# Editing a nanobody against a heat-shock protein

The target is a heat-shock protein, or possibly one domain of it, from unclassified Candidatus Omnitrophota.

Target sequence: MWRFIMENEILKPTVCPNVLVKHDDKNEGLDVEVDLPAVDKNKIDLTLGESGFCVYAERDDEKYEGCFHLAHLVNKNKAKAKYENGLLKFNVPFKESIKEKNIRIE

Starting nanobody, numbered sequentially: QVQLVQSGGGLVQAGGSLRLSCAASVRLSDIYRMGWYRQAPGKQRELVADIYNRGRANYADSGKGRFTISRDNAKNTVYLQMNRLKPEDTAVYYCHALIVLDGPEEAWGQGTQVTVSS

Structure prediction before any mutation:
Amino acid sequence: MWRFIMENEILKPTVCPNVLVKHDDKNEGLDVEVDLPAVDKNKIDLTLGESGFCVYAERDDEKYEGCFHLAHLVNKNKAKAKYENGLLKFNVPFKESIKEKNIRIE
Amino acid sequence: QVQLVQSGGGLVQAGGSLRLSCAASVRLSDIYRMGWYRQAPGKQRELVADIYNRGRANYADSGKGRFTISRDNAKNTVYLQMNRLKPEDTAVYYCHALIVLDGPEEAWGQGTQVTVSS
Repeated sequence: MWRFIMENEILKPTVCPNVLVKHDDKNEGLDVEVDLPAVDKNKIDLTLGESGFCVYAERDDEKYEGCFHLAHLVNKNKAKAKYENGLLKFNVPFKESIKEKNIRIE
Repeated sequence: QVQLVQSGGGLVQAGGSLRLSCAASVRLSDIYRMGWYRQAPGKQRELVADIYNRGRANYADSGKGRFTISRDNAKNTVYLQMNRLKPEDTAVYYCHALIVLDGPEEAWGQGTQVTVSS
């Protein structure tokens, strides 16, 4: 109701989204889920660094924004992301392989 | 350390225009959000405009319709075009960036005086 009186500056609350980070099934990278219910996927802005990311999204009555650290160095150039069912999901490989290598002991 | 170098301020008569520039020491693709705040004497610092990595721009009411923020990725520079300036726009303008190069960090420019005479 009051937002029609303030049409030129509609105030939307800003919420820090919930984030879940886990190792992927092959332990080659991270699976990240960002809880962004009912947002316009074309208005999601995700910026990924080697050890963190920032995300923006909005829906009619809320804005989501947050910056998060990752516990691993990742290869940000190989991230793959999709949004479905209210979740922004992306996988990003580790910058250095953490796969165990058999080390010969001499 | 990320550095933001500002230019383009000065003195202008009411109704005039100025273009502020802010050059970053990192690629703009590593900057999540960049823009300007301003602070007049005796007042709190306030957002003027910012722009996200993918080009989404936001404007405070005070400059909406008169100010335009833009990015030049090739020059690692963000611009604020300020038209139809008013004496009330007189302030020190500070460039600000939220960078995600490693993890998230922020940087501020040195400040640029804008003075609008009536």

All structures and effects here come from computation, and none has been measured experimentally.

## Step 1: Y52N and P104Q

The starting design is the first reference. Its Y52 (CDR2) rests against target Y56 and E65, hydrogen-bonding to the latter, while P104 (CDR3) covers target C54, C67, F68 and H69. Can amides replace both rings?

Prediction: The variant ranks far lower and cannot be placed reliably. Lost ring packing may be responsible.

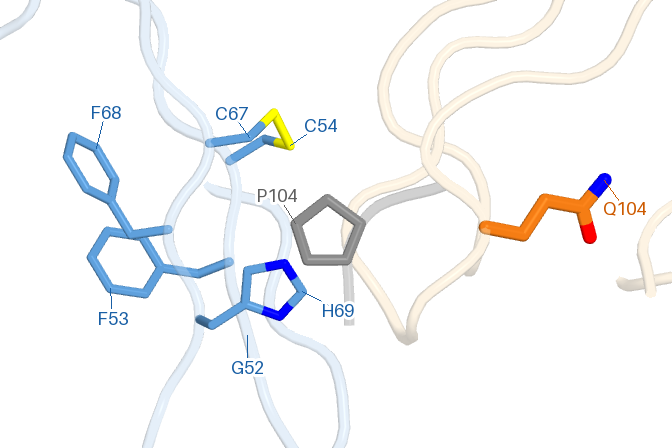
P104Q, overlaid on the earlier pose near target C54 and C67, with the old side chain gray, the new orange and target residues blue. Only one of the repeated predictions is pictured each time, with dashes for its possible hydrogen bonds; the text follows the consensus of the predictions, so the two can differ.

## Step 2: Y52H and V100I

Binder Y52 touches target Y56 and E65; V100 (CDR3) sits against target T47, F53 and C54. What follows from these conservative edits?

Prediction: The modelled interface deteriorates. H52 keeps the hydrogen bond to target E65 but loses the packing, and I100 trades target T47 for G52. Either change in shape could explain it.

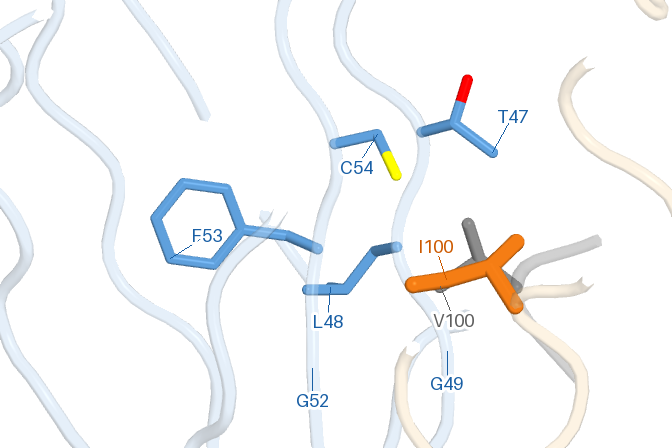
V100I beside target T47, G52, F53 and C54.

## Step 3: L101Y and P104L

In CDR3, L101 bonds backbone to backbone with target E50, and P104 covers the patch around target C67. Do larger side chains help?

Prediction: The pair underperforms in silico. Y101 only grazes the target, L104 leaves target C54 and H69, and binder G103 loses its bond to target S51. The loop probably sits less snugly.

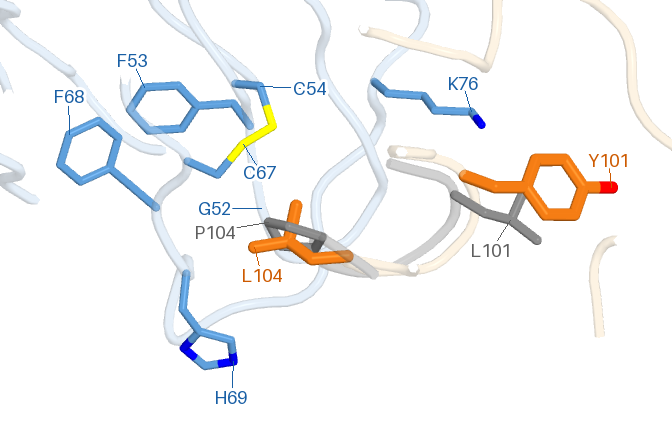
P104L and L101Y with target C67, F68 and K76.

## Step 4: V100L and L101Q

Binder V100 meets target T47, F53 and C54, and L101 holds the backbone of target E50. How do leucine and glutamine compare?

Prediction: The variant ranks lower. Q101 keeps the backbone bond and L100 touches more surface, but the pose moves and binder D30 loses its salt bridge to target K76. Extra bulk may displace the binder.

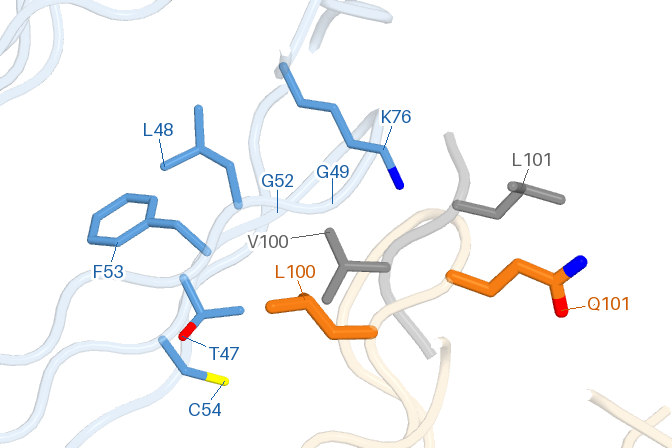
V100L and L101Q near target T47, F53 and C54.

## Step 5: R54K and D102G

Binder R54 (CDR2) hydrogen-bonds to target I44 and D45. D102 (CDR3) pairs with the backbone of target E50, S51 and G52, its charge close to E50. What do lysine and glycine do?

Prediction: This is a better predicted binder and becomes the reference. Both positions keep their bonds. Removing an acid beside another acid plausibly relieves repulsion, though neither edit is tested alone.

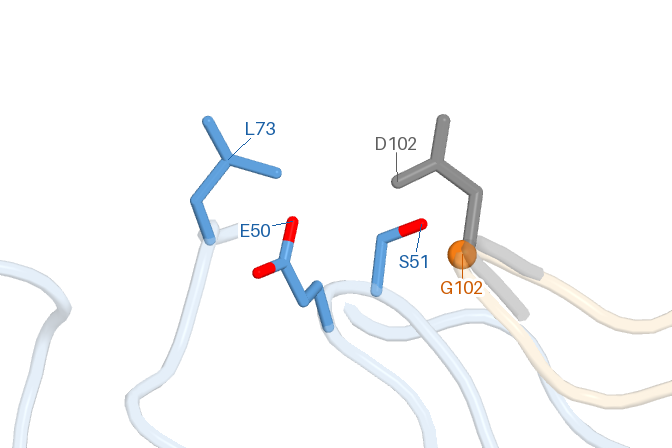
D102G beside target E50 and S51.

## Step 6: K54R and R56I

In the reference's CDR2, K54 bonds to target I44 and D45, and R56 leans on target Y56. Does relocating the arginine matter?

Prediction: The ranking is essentially unchanged, so the reference stays. R54 repeats lysine's contacts, and I56 touches target K43 and Y56. Both positions seem to allow some choice.

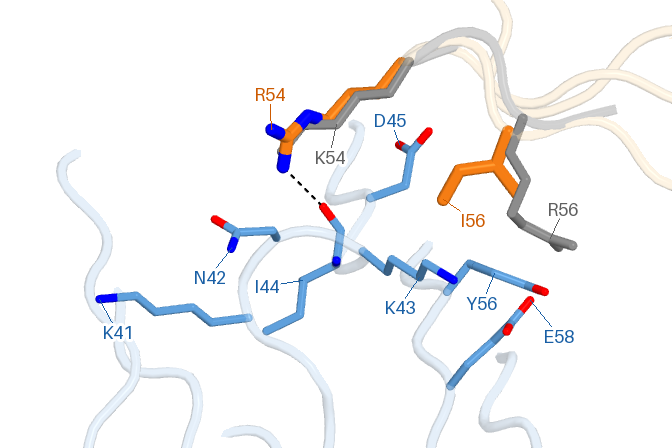
K54R and R56I near target K43, D45 and Y56.

## Step 7: L98A and G103D

In CDR3, L98 touches target C67, and the G103 backbone bonds to target S51. What if one shrinks and the other gains a charge?

Prediction: The effect is strongly negative. A98 loses steady contact. D103 adds hydrogen bonds to target S51 and H69, but binder P104 leaves target C54 and H69. The new bonds may not repay lost packing and the cost of shielding an acid from water.

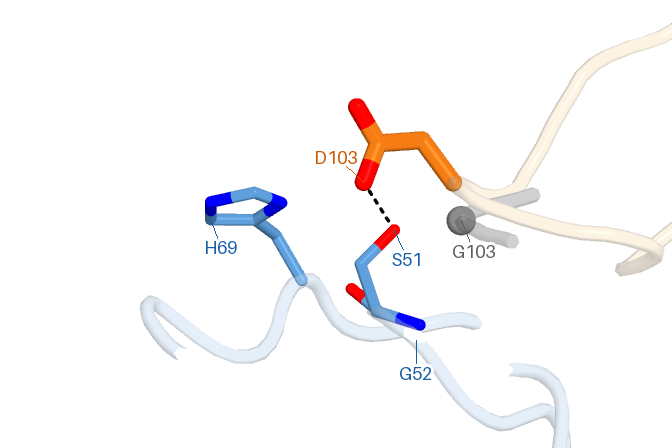
G103D beside target S51 and H69.

## Step 8: D30L and L101F

Binder D30 (CDR1) forms a salt bridge with target K76, and L101 bonds to the backbone of target E50. Is more hydrophobic surface useful here?

Prediction: The variant underperforms badly in silico. F101 only preserves the backbone bond, L30 finds no stable partner, and binder Y32 parts from target V55 and Y56. The missing salt bridge probably contributes.

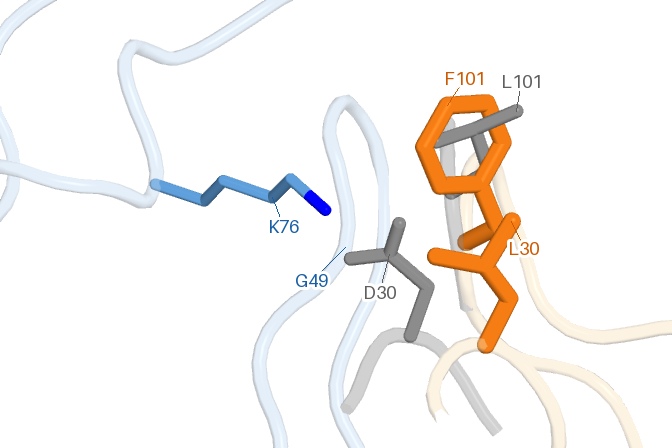
L101F and D30L near target G49 and K76.

## Step 9: Y32M and P104W

Binder Y32 (CDR1) lies across target T47, C54, V55, Y56, E65 and C67, hydrogen-bonding to V55 and E65. P104 covers target C54 and C67 to H69. How do methionine and tryptophan fare?

Prediction: The modelled interface deteriorates sharply. W104 adds a hydrogen bond to target H69, but M32 loses tyrosine's bonds and its contact with target V55 and C67. A flexible chain may fill this surface less well than a ring.

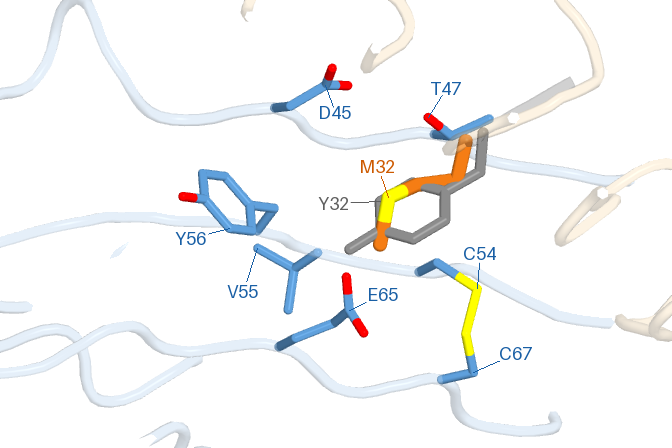
Y32M among target T47, C54, V55 and Y56.

## Step 10: Y32F and G103A

The hydroxyl of binder Y32 allows hydrogen bonding on the surface around target V55 and E65; G103 bonds to target S51. What happens when a hydroxyl goes and a methyl arrives?

Prediction: The pair outperforms the reference in silico and replaces it. F32 keeps most of the packing without the hydrogen bonds, and A103 still holds target S51. Perhaps the hydroxyl was costly to bury, or alanine steadies the loop; the contacts alone do not explain the gain.

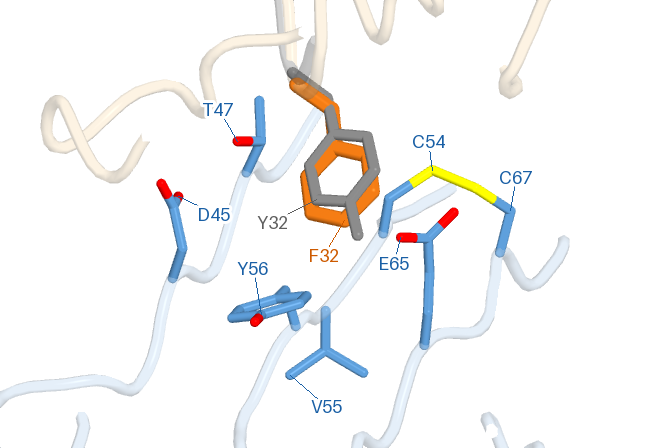
Y32F among target C54, V55, Y56 and E65.

## Step 11: F32H and Y52V

Binder F32 and Y52 both contact target Y56 and E65. Can a polar ring and a small branched residue do their jobs?

Prediction: This is a much poorer predicted binder. H32 hydrogen-bonds to target T47 and V52 touches only target D45; neither reaches target E65. The larger rings probably fit this surface better.

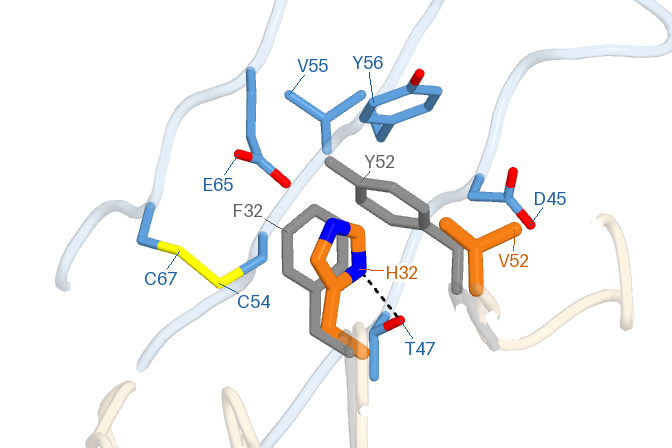
F32H and Y52V near target D45, T47 and E65.

## Step 12: Y52D and P104S

Binder Y52 bonds to target E65, while P104 now meets target G52, C54, C67 and F68. Are small polar residues suitable?

Prediction: The variant ranks far lower, with no dependable binding arrangement. As in step 1, both rings are gone, and aspartate might also repel target E65.

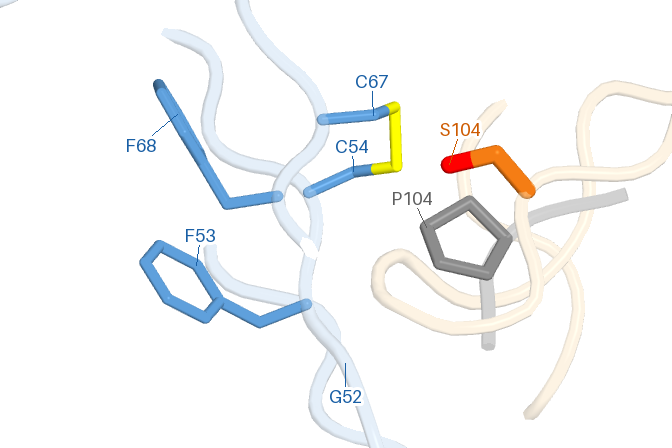
P104S, overlaid on the earlier pose near target C54, C67 and F68.

## Step 13: F32P and G102Q

Binder F32 spans the surface from target T47 to E65, and G102 pairs with the backbone of target S51 and G52. What do proline and glutamine offer?

Prediction: The effect is heavily negative. Q102 gains contact with target E50, but P32 misses target V55 and E65, and binder V100 leaves target T47 and F53. Thinner central packing is a likely cause.

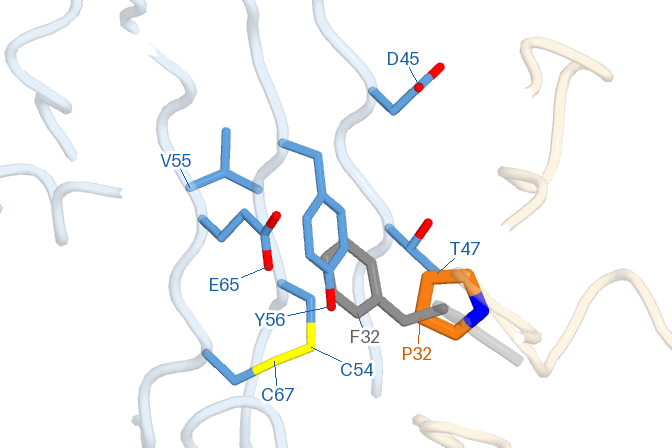
F32P near target T47, C54 and Y56.

## Step 14: K54L and V100L

Binder K54 bonds to target I44 and D45; V100 nestles against target T47, F53 and C54. Does leucine suit both places?

Prediction: The modelled interface deteriorates greatly. L54 touches target D45 without hydrogen bonds. L100 spreads further while the pose moves and the bridge to target K76 breaks, echoing step 4 and suggesting leucine is too bulky there.

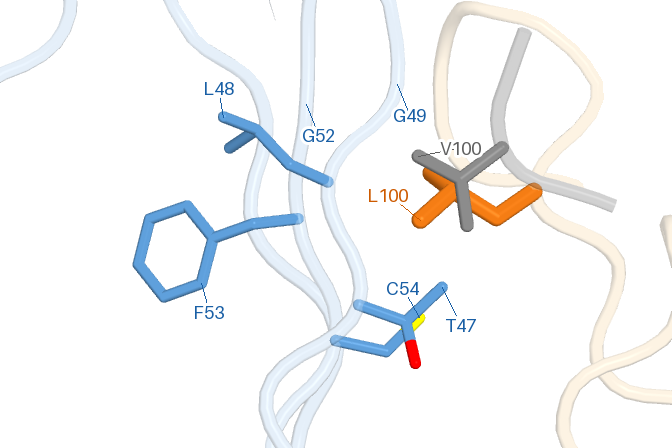
V100L among target T47, G52, F53 and C54.

## Step 15: R56S and P104M

In this reference, binder R56 bonds to target Y56 and forms a salt bridge with target E58, but lies near positive target K43. P104 covers the patch around target C67. Can serine and methionine substitute?

Prediction: The variant ranks about level and is not kept. S56 still touches target Y56, and M104 target C54 and C67. Losing attraction and repulsion together may even out at binder position 56.

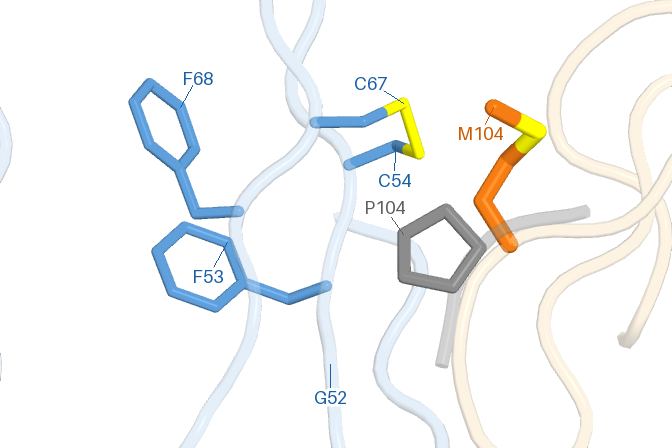
P104M beside target C54 and C67.

## Step 16: L98T and A103M

Binder L98 touches target C67, and the A103 backbone holds target S51. What if bulk moves from one to the other?

Prediction: The effect is roughly neutral, and the reference stands. T98 only brushes the target, while M103 adds packing against target S51 and H69. Gain and loss may cancel.

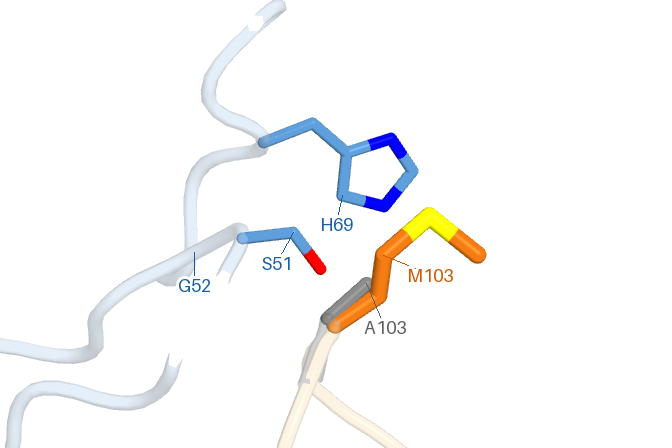
A103M beside target S51 and H69.

## Step 17: D30Q and F32L

Binder D30 pairs with target K76, and F32 covers the strands around target C54. Are the charge and the ring needed?

Prediction: The variant ranks lower. Q30 makes only glancing contact, and L32 loses target T47 and V55. Both losses plausibly count.

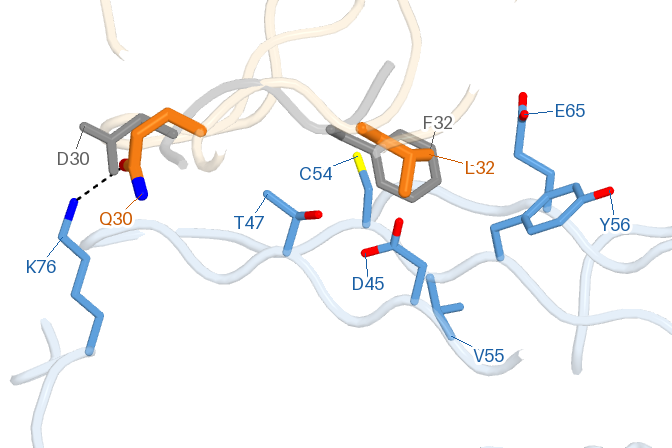
F32L and D30Q near target T47, V55 and K76.

## What the target wants

The best design comes from step 10 and carries Y32F, R54K, D102G and G103A. It ranks far above the start, with a confidently predicted interface.

Its sequence: QVQLVQSGGGLVQAGGSLRLSCAASVRLSDIFRMGWYRQAPGKQRELVADIYNKGRANYADSGKGRFTISRDNAKNTVYLQMNRLKPEDTAVYYCHALIVLGAPEEAWGQGTQVTVSS

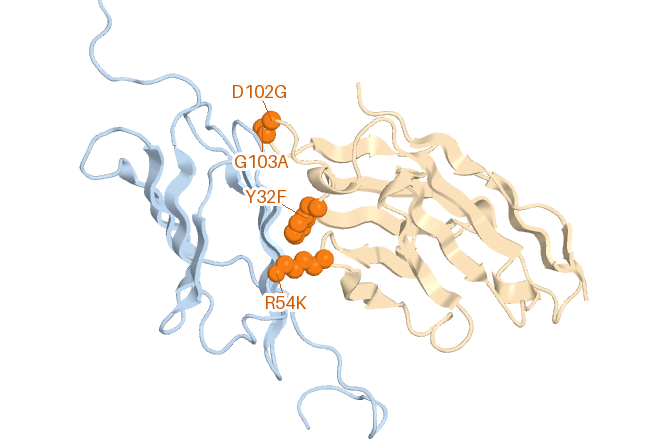
The final complex, target pale blue and binder pale orange, with side chains that differ from the start as orange spheres.

Because the edits come in pairs, each preference is an inference. On the target's strands, the predictions favor aromatic rings at binder positions 32 and 52, compact valine at 100, and proline or perhaps methionine at 104. Around them, they favor binder D30 facing target K76, R33 facing target E65, and lysine or arginine at 54 beside target D45.

Along target E50 to G52, the predictions favor CDR3 backbone bonding, with leucine retained at binder position 101 and uncharged residues at 102 and 103. Binder position 56 appears tolerant.

They disfavor acids at binder positions 102 and 103, extra bulk at 100, and giving up the aromatic rings or the salt bridge to target K76. Added contacts seem to offer little when they unsettle existing ones.